Scientist: The surface this binder covers is a mostly helical face of a gammaproteobacterial phospholipid transport system transporter-binding protein, where hydrophobic side chains lie among charged ones. The binder is an 84-residue minibinder.

The target sequence is: MTPTLTETAPGRFELAGEVTFATVTRLWQRSRSQLARCRGSVTLDLGGIEHADSAAFALLLEWLRLARCRGFELRLIHPPERLRTMARAYDLDVILPFHG

The starting binder is: MSRREQYRRLEALLDMAYDDFEGDGDAEGIQLFLIARESILDVLTDPEVRERLADVFDELAAAEDAEERREILERARRRVRRML

Modelled complex:
């Protein structure tokens, strides 16, 4: 399914759909302006991700860098179990800001 | 983080790129890694380890086809494993 990044409330986003190498470049291009305006604390709900491969992590790292450059805190909530397992396999679970 | 730990992380990052290539993905997946180059490099702080990954990114950017990119990644993975 086509991935979407939707702001459901100020500073609160939902990521849904397939986040794979086939889809992430366009998602990254569209998301830059949405997230660049953020301040304070931003929560990104990952619970709507239907499929993800390792390209999802490149995207998440790009978003983390944007947060650092813009000075807002990024929180990732509801990561699917498969995404958590992949993050551990790639040694990214200690870098990415996953929250319960 | 020690240099050895950063080499282990470099191995994991190279495995991540290689797994995308070996799946149903192709050069498009590698393009995202090239676009996100700085963000991926930022997970490493040791200058020596960062330089090794930057060299791999340079090789991948210059590669002309998927077979060459696969070869680059395989060589890089072997080199890093010898460092561990």
């Amino acid at each position: 399914m086509t991935p979407t990044l939707t702001e459901t409330a100020p500073g609160r986003f939902e990521l849904a759909g397939e986040v794979t190498f086939a889809t992430v470049t366009r998602l990254w291009q569209r998301s830059r302006s949405q997230l660049a305006r953020c301040r304070g604390s931003v929560t990104l709900d990952l619970g709507g991700i239907e499929h993800a491969d390792s390209a999802a992590f490149a995207l998440l790292l790009e978003w983390l860098r944007l947060a650092r450059c813009r000075g807002f805190e990024l929180r990732l909530i509801h990561p699917p179990e498969r995404l958590r397992t992949m993050a551990r396999a790639y040694d990214l679970d200690v870098i990415l800001p996953f929250h319960g | 983080m020690s240099r050895r730990e950063q080499y282990r992380r470099l191995e994991a990052l190279l495995d991540m790129a290689y797994d995308d290539f070996e799946g149903d993905g192709d050069a498009e997946g590698i393009q995202l890694f090239l676009i996100a180059r700085e963000s991926i490099l930022d997970v490493l702080t040791d200058p020596e380890v960062r330089e090794r990954l930057a060299d791999v990114f340079d090789e991948l950017a210059a590669a002309e086809d998927a077979e060459e990119r696969r070869e680059i990644l395989e060589r890089a993975r072997r080199r890093v494993r010898r460092m561990l």

How do they meet?

Colleague: Everything said here about binding, structures and outcomes alike, comes from computation and not measurement. The binder's first helix runs past target S54, F57, Y90 and D91, and its second covers target V24, W28, A58, L61, E62 and R65. Each variant is made from, and compared with, the best design so far, which we call the template.

Scientist: Binder S39, in helix 2, rests against target L61 and hydrogen-bonds to E62 and R65. True or false: with S39Q, the binder is predicted to bind less well than the template.

Colleague: True, far less well, and it has no reliable placement on the target. Glutamine can also form hydrogen bonds, but is probably too long for the space serine occupies.

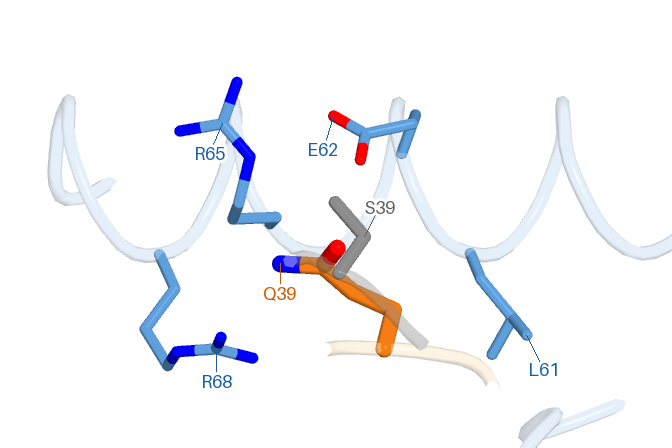
S39Q beside target L61, E62, R65 and R68, with the old side chain gray, the new one orange and target residues blue. Dashes in these pictures mark polar contacts in a single prediction; only those that persist from model to model count as bonds in the text.

Scientist: Binder F33, in helix 2, only grazes target A58. Is complex formation favored or disfavored by F33M?

Colleague: Neither; predicted binding is about the same, so the template stays. Methionine reaches target F21, while binder L32 trades target A55 for W28. These and other small shifts may cancel out.

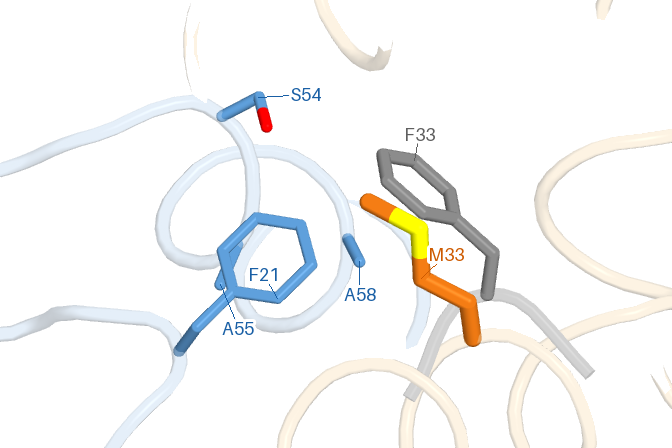
F33M with target F21, S54, A55 and A58.

Scientist: Binder R9, in helix 1, forms a salt bridge with target D91 and lies against I95. Does R9N help or hurt?

Colleague: It hurts predicted binding badly, leaving no dependable pose. Asparagine is short and neutral, so it presumably supplies neither the reach nor the charge for that target loop.

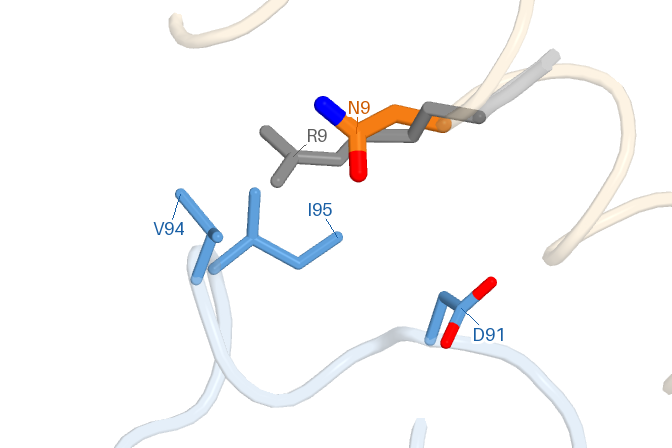
R9N with target D91, V94 and I95.

Scientist: Binder M16, in helix 1, sits against target F57 and Y90. True or false: M16I weakens predicted binding.

Colleague: True, and the docking becomes uncertain. Flexible methionine may settle against those aromatic rings in a way that isoleucine, branched near the backbone, cannot.

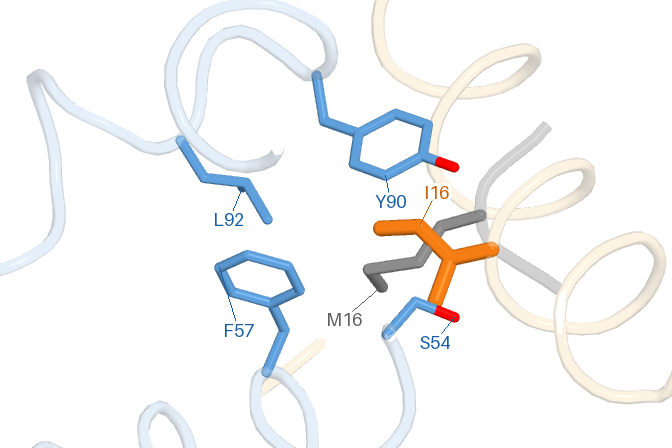
M16I with target S54, F57, Y90 and L92.

Scientist: Binder V43, in helix 2, touches target L61 and I95. Is the complex favored or disfavored by V43A?

Colleague: Strongly disfavored in the prediction, with no trustworthy arrangement of the chains. Removing two methyl groups probably leaves a gap against these hydrophobic residues.

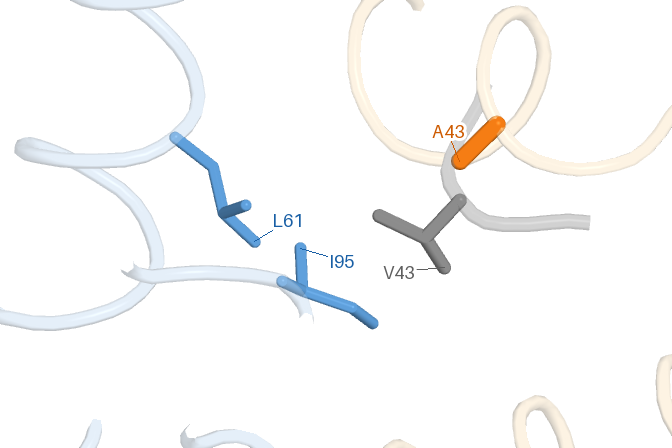
V43A with target L61 and I95.

Scientist: Binder A36, in helix 2, lies against target E62. Does A36K help or hurt?

Colleague: It is predicted to hurt greatly, and the binder finds no convincing position. Lysine could in principle pair with the glutamate, but the helices likely approach too closely to admit it.

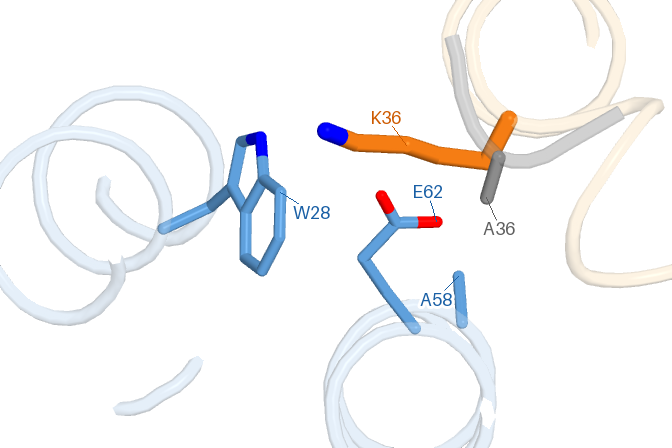
A36K with target W28, A58 and E62.

Scientist: Binder D42, in helix 2, just brushes target R65. True or false: with D42I, the binder no longer binds as well as the template.

Colleague: True, it is expected to bind less well, and its pose is too uncertain to read. Aspartate may offer an attraction to the arginine even with little direct contact, which isoleucine would forfeit.

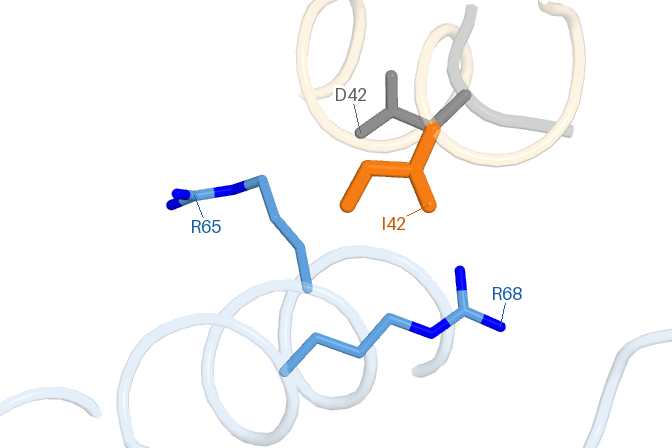
D42I with target R65 and R68.

Scientist: Binder D26, in the loop between the first two helices, scarcely meets target F21. Does D26L favor or disfavor the complex?

Colleague: Neither, by prediction, and the template is unchanged. Leucine makes no lasting contact with the target, so its hydrophobic surface apparently goes unused.

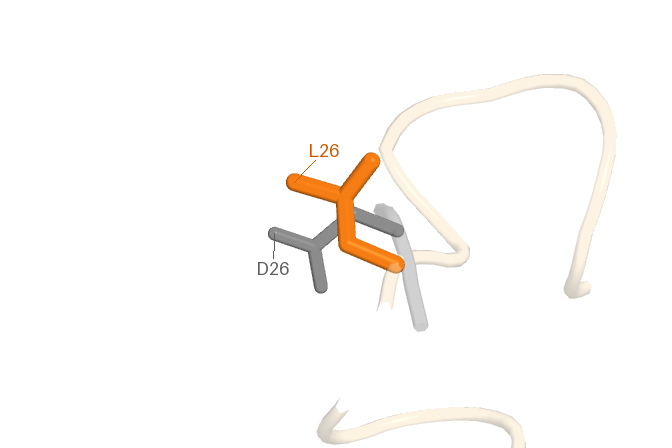
D26L, with no target residue near enough to draw.

Scientist: Back at binder R9, with its salt bridge to target D91 and contact with I95, does R9Y help or hurt?

Colleague: It hurts severely in the model, and no clear pose emerges. Tyrosine is large but uncharged, which suggests that bulk cannot replace arginine's chemistry.

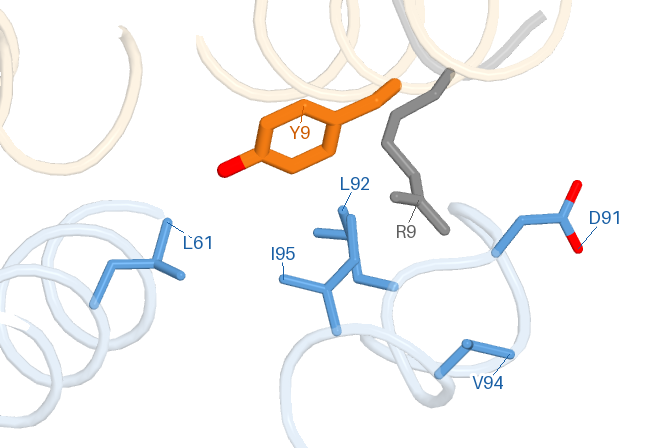
R9Y with target L61, D91, L92, V94 and I95.

Scientist: Binder F33 still only grazes target A58. True or false: F33I leaves the binder weaker than the template.

Colleague: False; it is predicted to bind better, and this variant becomes the template. Isoleucine itself only skims target F21 and A58. Elsewhere, binder R9 gains a hydrogen bond to the backbone of target D91, and the backbone of binder E28 gains one to target T25, while binder D19 loses its bond to target Y90. A compact side chain may let the binder seat differently, but its own contacts do not explain the gain.

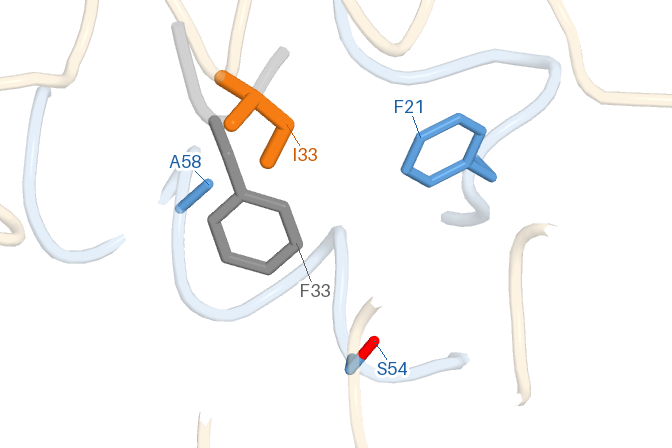
F33I with target F21, S54 and A58.

Scientist: In this template, binder S39 touches target L61 and R65 and hydrogen-bonds to E62. Is complex formation favored or disfavored by S39L?

Colleague: Heavily disfavored, the prediction says, with no credible docking. Leucine adds bulk and removes the hydroxyl. As with glutamine, crowding is a likely cause.

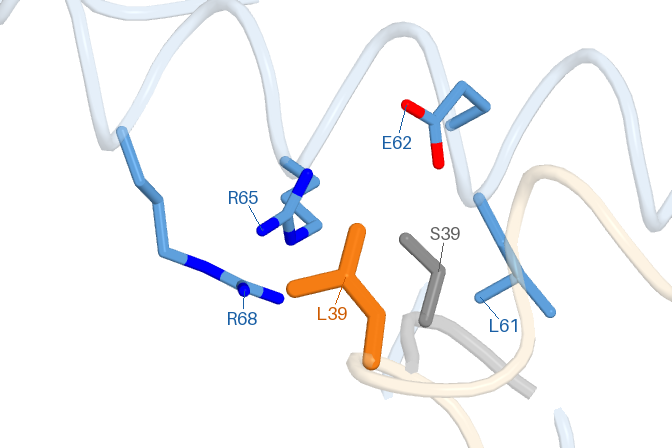
S39L, laid onto the earlier design's pose, with target L61, E62, R65 and R68.

Scientist: Binder R9 now holds target D91 through both a salt bridge and a hydrogen bond to its backbone. Does R9K help or hurt?

Colleague: It hurts predicted binding sharply, and the placement is unresolved. Lysine keeps the charge, so together with asparagine and tyrosine it points to a need for arginine's reach and its flat, hydrogen-bonding guanidinium group.

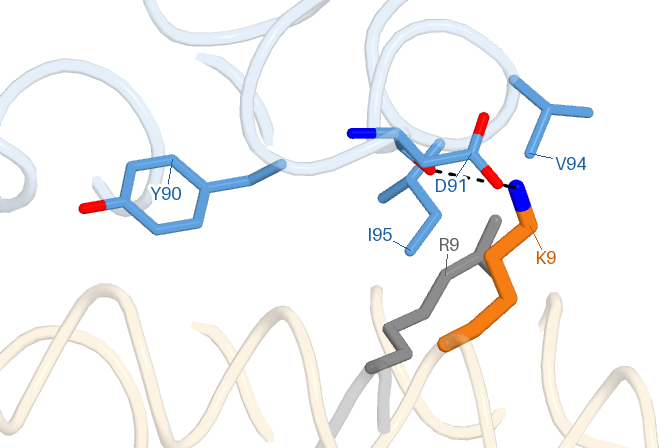
R9K with target Y90, D91, V94 and I95.

Scientist: Take R9K together with L32I. Binder R9 holds target D91, while binder L32, in helix 2, nestles among target V24, T25, W28, A58 and L59, with a backbone hydrogen bond to T25. True or false: the pair lowers predicted binding.

Colleague: True, by a wide margin, and there is no reliable pose. R9K alone is already very damaging, so this says little about L32I.

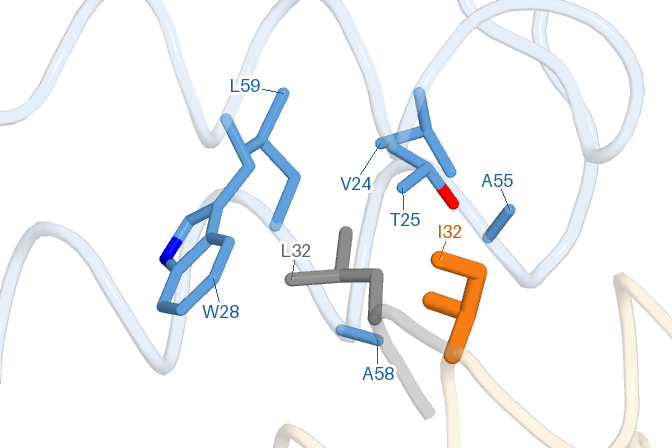
L32I with target V24, T25, W28, A55, A58 and L59.

Scientist: With binder L32 in that same pocket, is the complex favored or disfavored by L32F alone?

Colleague: Favored in the prediction, so F32 joins I33 in the template. The ring keeps leucine's packing partners and also reaches target E62. Binder M16 picks up target L92 and binder I40 picks up target A58, although binder R9 loses its salt bridge. The larger ring probably fills this mostly hydrophobic pocket more fully.

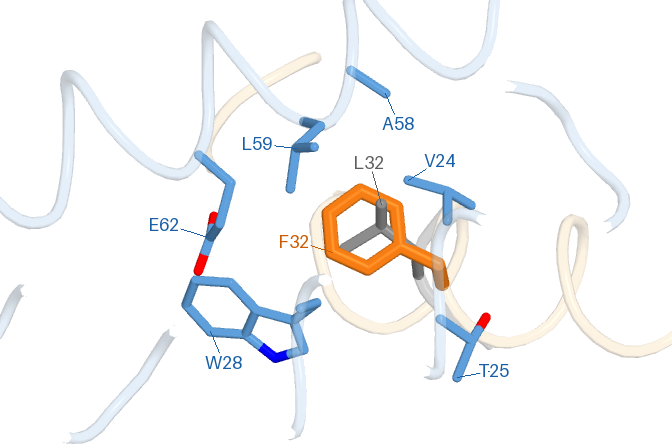
L32F with target V24, T25, W28, A58, L59 and E62.

Scientist: Binder I35, in helix 2, makes glancing contact with target W28. Does I35D help or hurt?

Colleague: Neither; computed binding is about level, and the template keeps isoleucine. Aspartate only brushes target E62. Binder R9 regains its salt bridge, while binder M16 slips off target L92. The position seems peripheral enough to accept very different side chains.

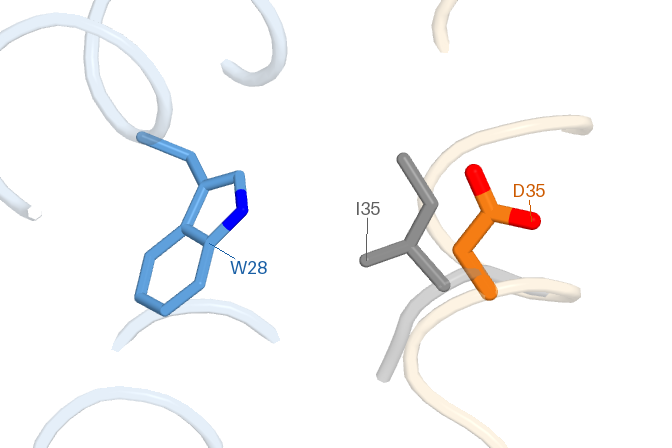
I35D with target W28.

Scientist: Binder I33 now leans on target F21. True or false: with the reversal I33F, the binder no longer binds as well as the template.

Colleague: True, predicted binding is weaker, so I33 stays. Phenylalanine touches target F21, S54, A55 and A58, but binder M16 loses target L92 and binder S39 stops packing against target E62. The ring may make its own contacts at the expense of the fit elsewhere.

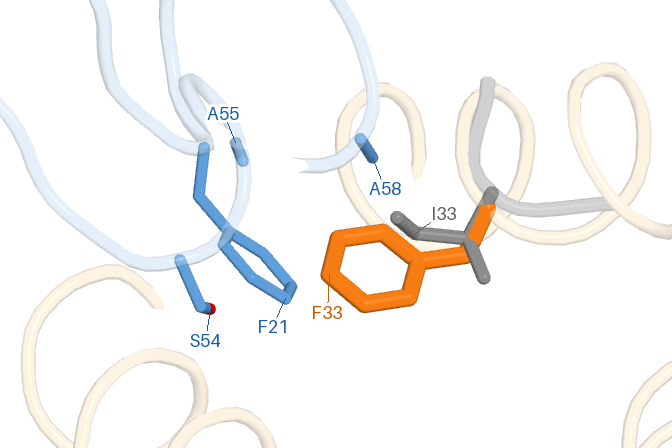
I33F with target F21, S54, A55 and A58.

Scientist: With F32 in place, binder S39 contacts target L61, E62 and R65, still hydrogen-bonding to E62. Does S39L favor or disfavor the complex here?

Colleague: The complex is again predicted to be strongly disfavored, with no settled pose. The substitution at binder position 32 apparently opens no room for leucine here.

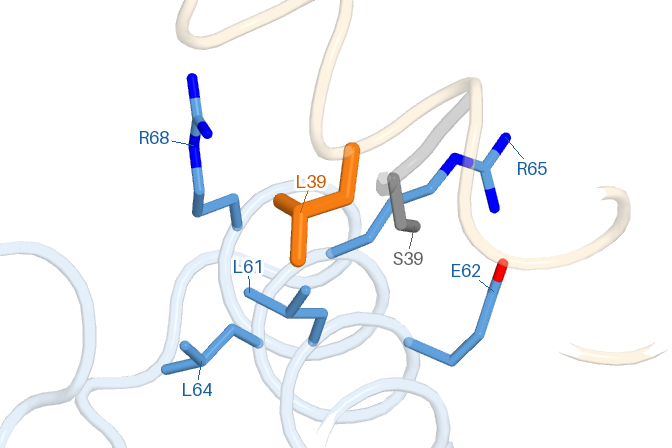
S39L with target L61, E62, L64, R65 and R68.

Scientist: Binder D24, in the loop, has no consistent contact with the target. Does D24V help or hurt?

Colleague: It helps predicted binding and is carried into the template. The new valine rests on target F21, while binder D20 stops packing against target F21 and D53, and binder E28 loses its backbone bond to target T25. A hydrophobic side chain is plausibly a better neighbor for that aromatic ring than an aspartate.

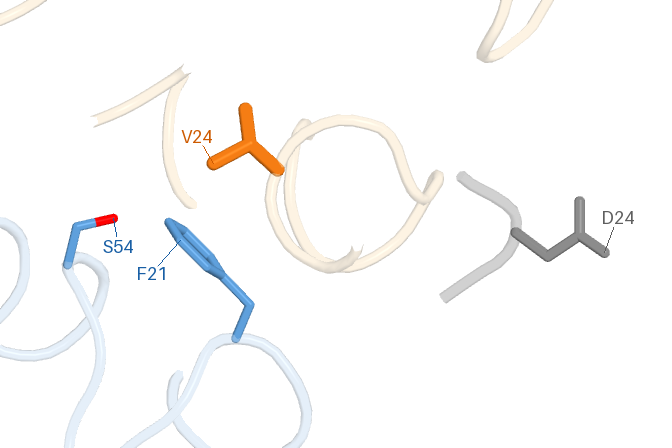
D24V, with the old binder laid onto the new pose, beside target F21 and S54.

Scientist: Consider D20Y with I35D. Binder D20, in helix 1, hydrogen-bonds to target S54 and sits near the like charge of target D53; binder I35 now lies against target W28. True or false: this variant binds less well than the template.

Colleague: False; it is predicted to bind better, and both substitutions are kept. Tyrosine lies against target F21, S54 and A55, with a backbone hydrogen bond to S54, while binder D35 hardly reaches target E62. Binder R9 recovers its salt bridge and binder V43 adds target L92, though binder M16 loses target S54 and F57. Relieving charge repulsion and covering target F21 could explain the gain. I35D alone is neutral on an earlier template, but no variant isolates D20Y, so the credit belongs to the pair.

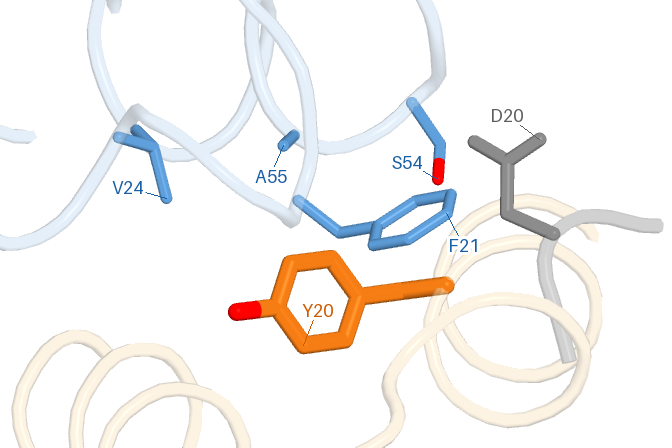
D20Y, with the old binder laid onto the new pose, beside target F21, V24, S54 and A55.

Scientist: Which design comes out best overall?

Colleague: That one, carrying D20Y, D24V, L32F, F33I and I35D. It is predicted to bind far better than the start, with a confidently modelled interface.

Its sequence is: MSRREQYRRLEALLDMAYDYFEGVGDAEGIQFILDARESILDVLTDPEVRERLADVFDELAAAEDAEERREILERARRRVRRML

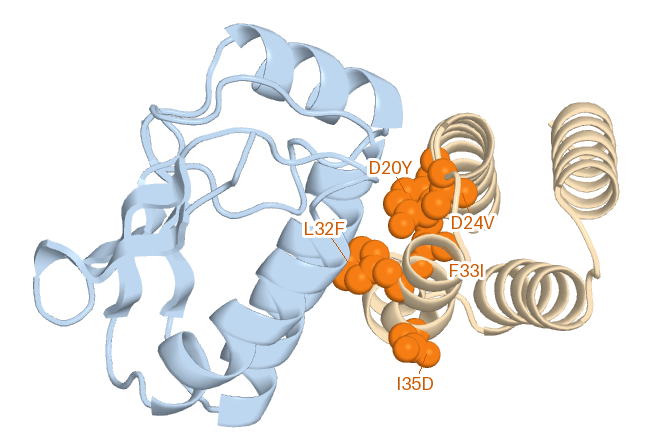
The whole final complex, with the target pale blue, the binder pale orange and side chains that differ from the start as orange spheres.

Scientist: So what does this target want from a binder?

Colleague: On helix 1, the predictions favor arginine at position 9 for target D91 and methionine at 16 against target Y90. On helix 2, they favor phenylalanine at 32 in the pocket by target W28 and L59, compact isoleucine at 33, small residues at 36 and 39 facing target E62, aspartate at 42 for target R65, and valine at 43 against target L61 and I95. They also favor covering target F21, as valine at 24 and tyrosine at 20 do in the best design. Binder positions 26 and 35 appear more tolerant.

They argue against enlarging binder A36 or S39, trimming V43, putting isoleucine at 16 or 42, and replacing R9, even with lysine.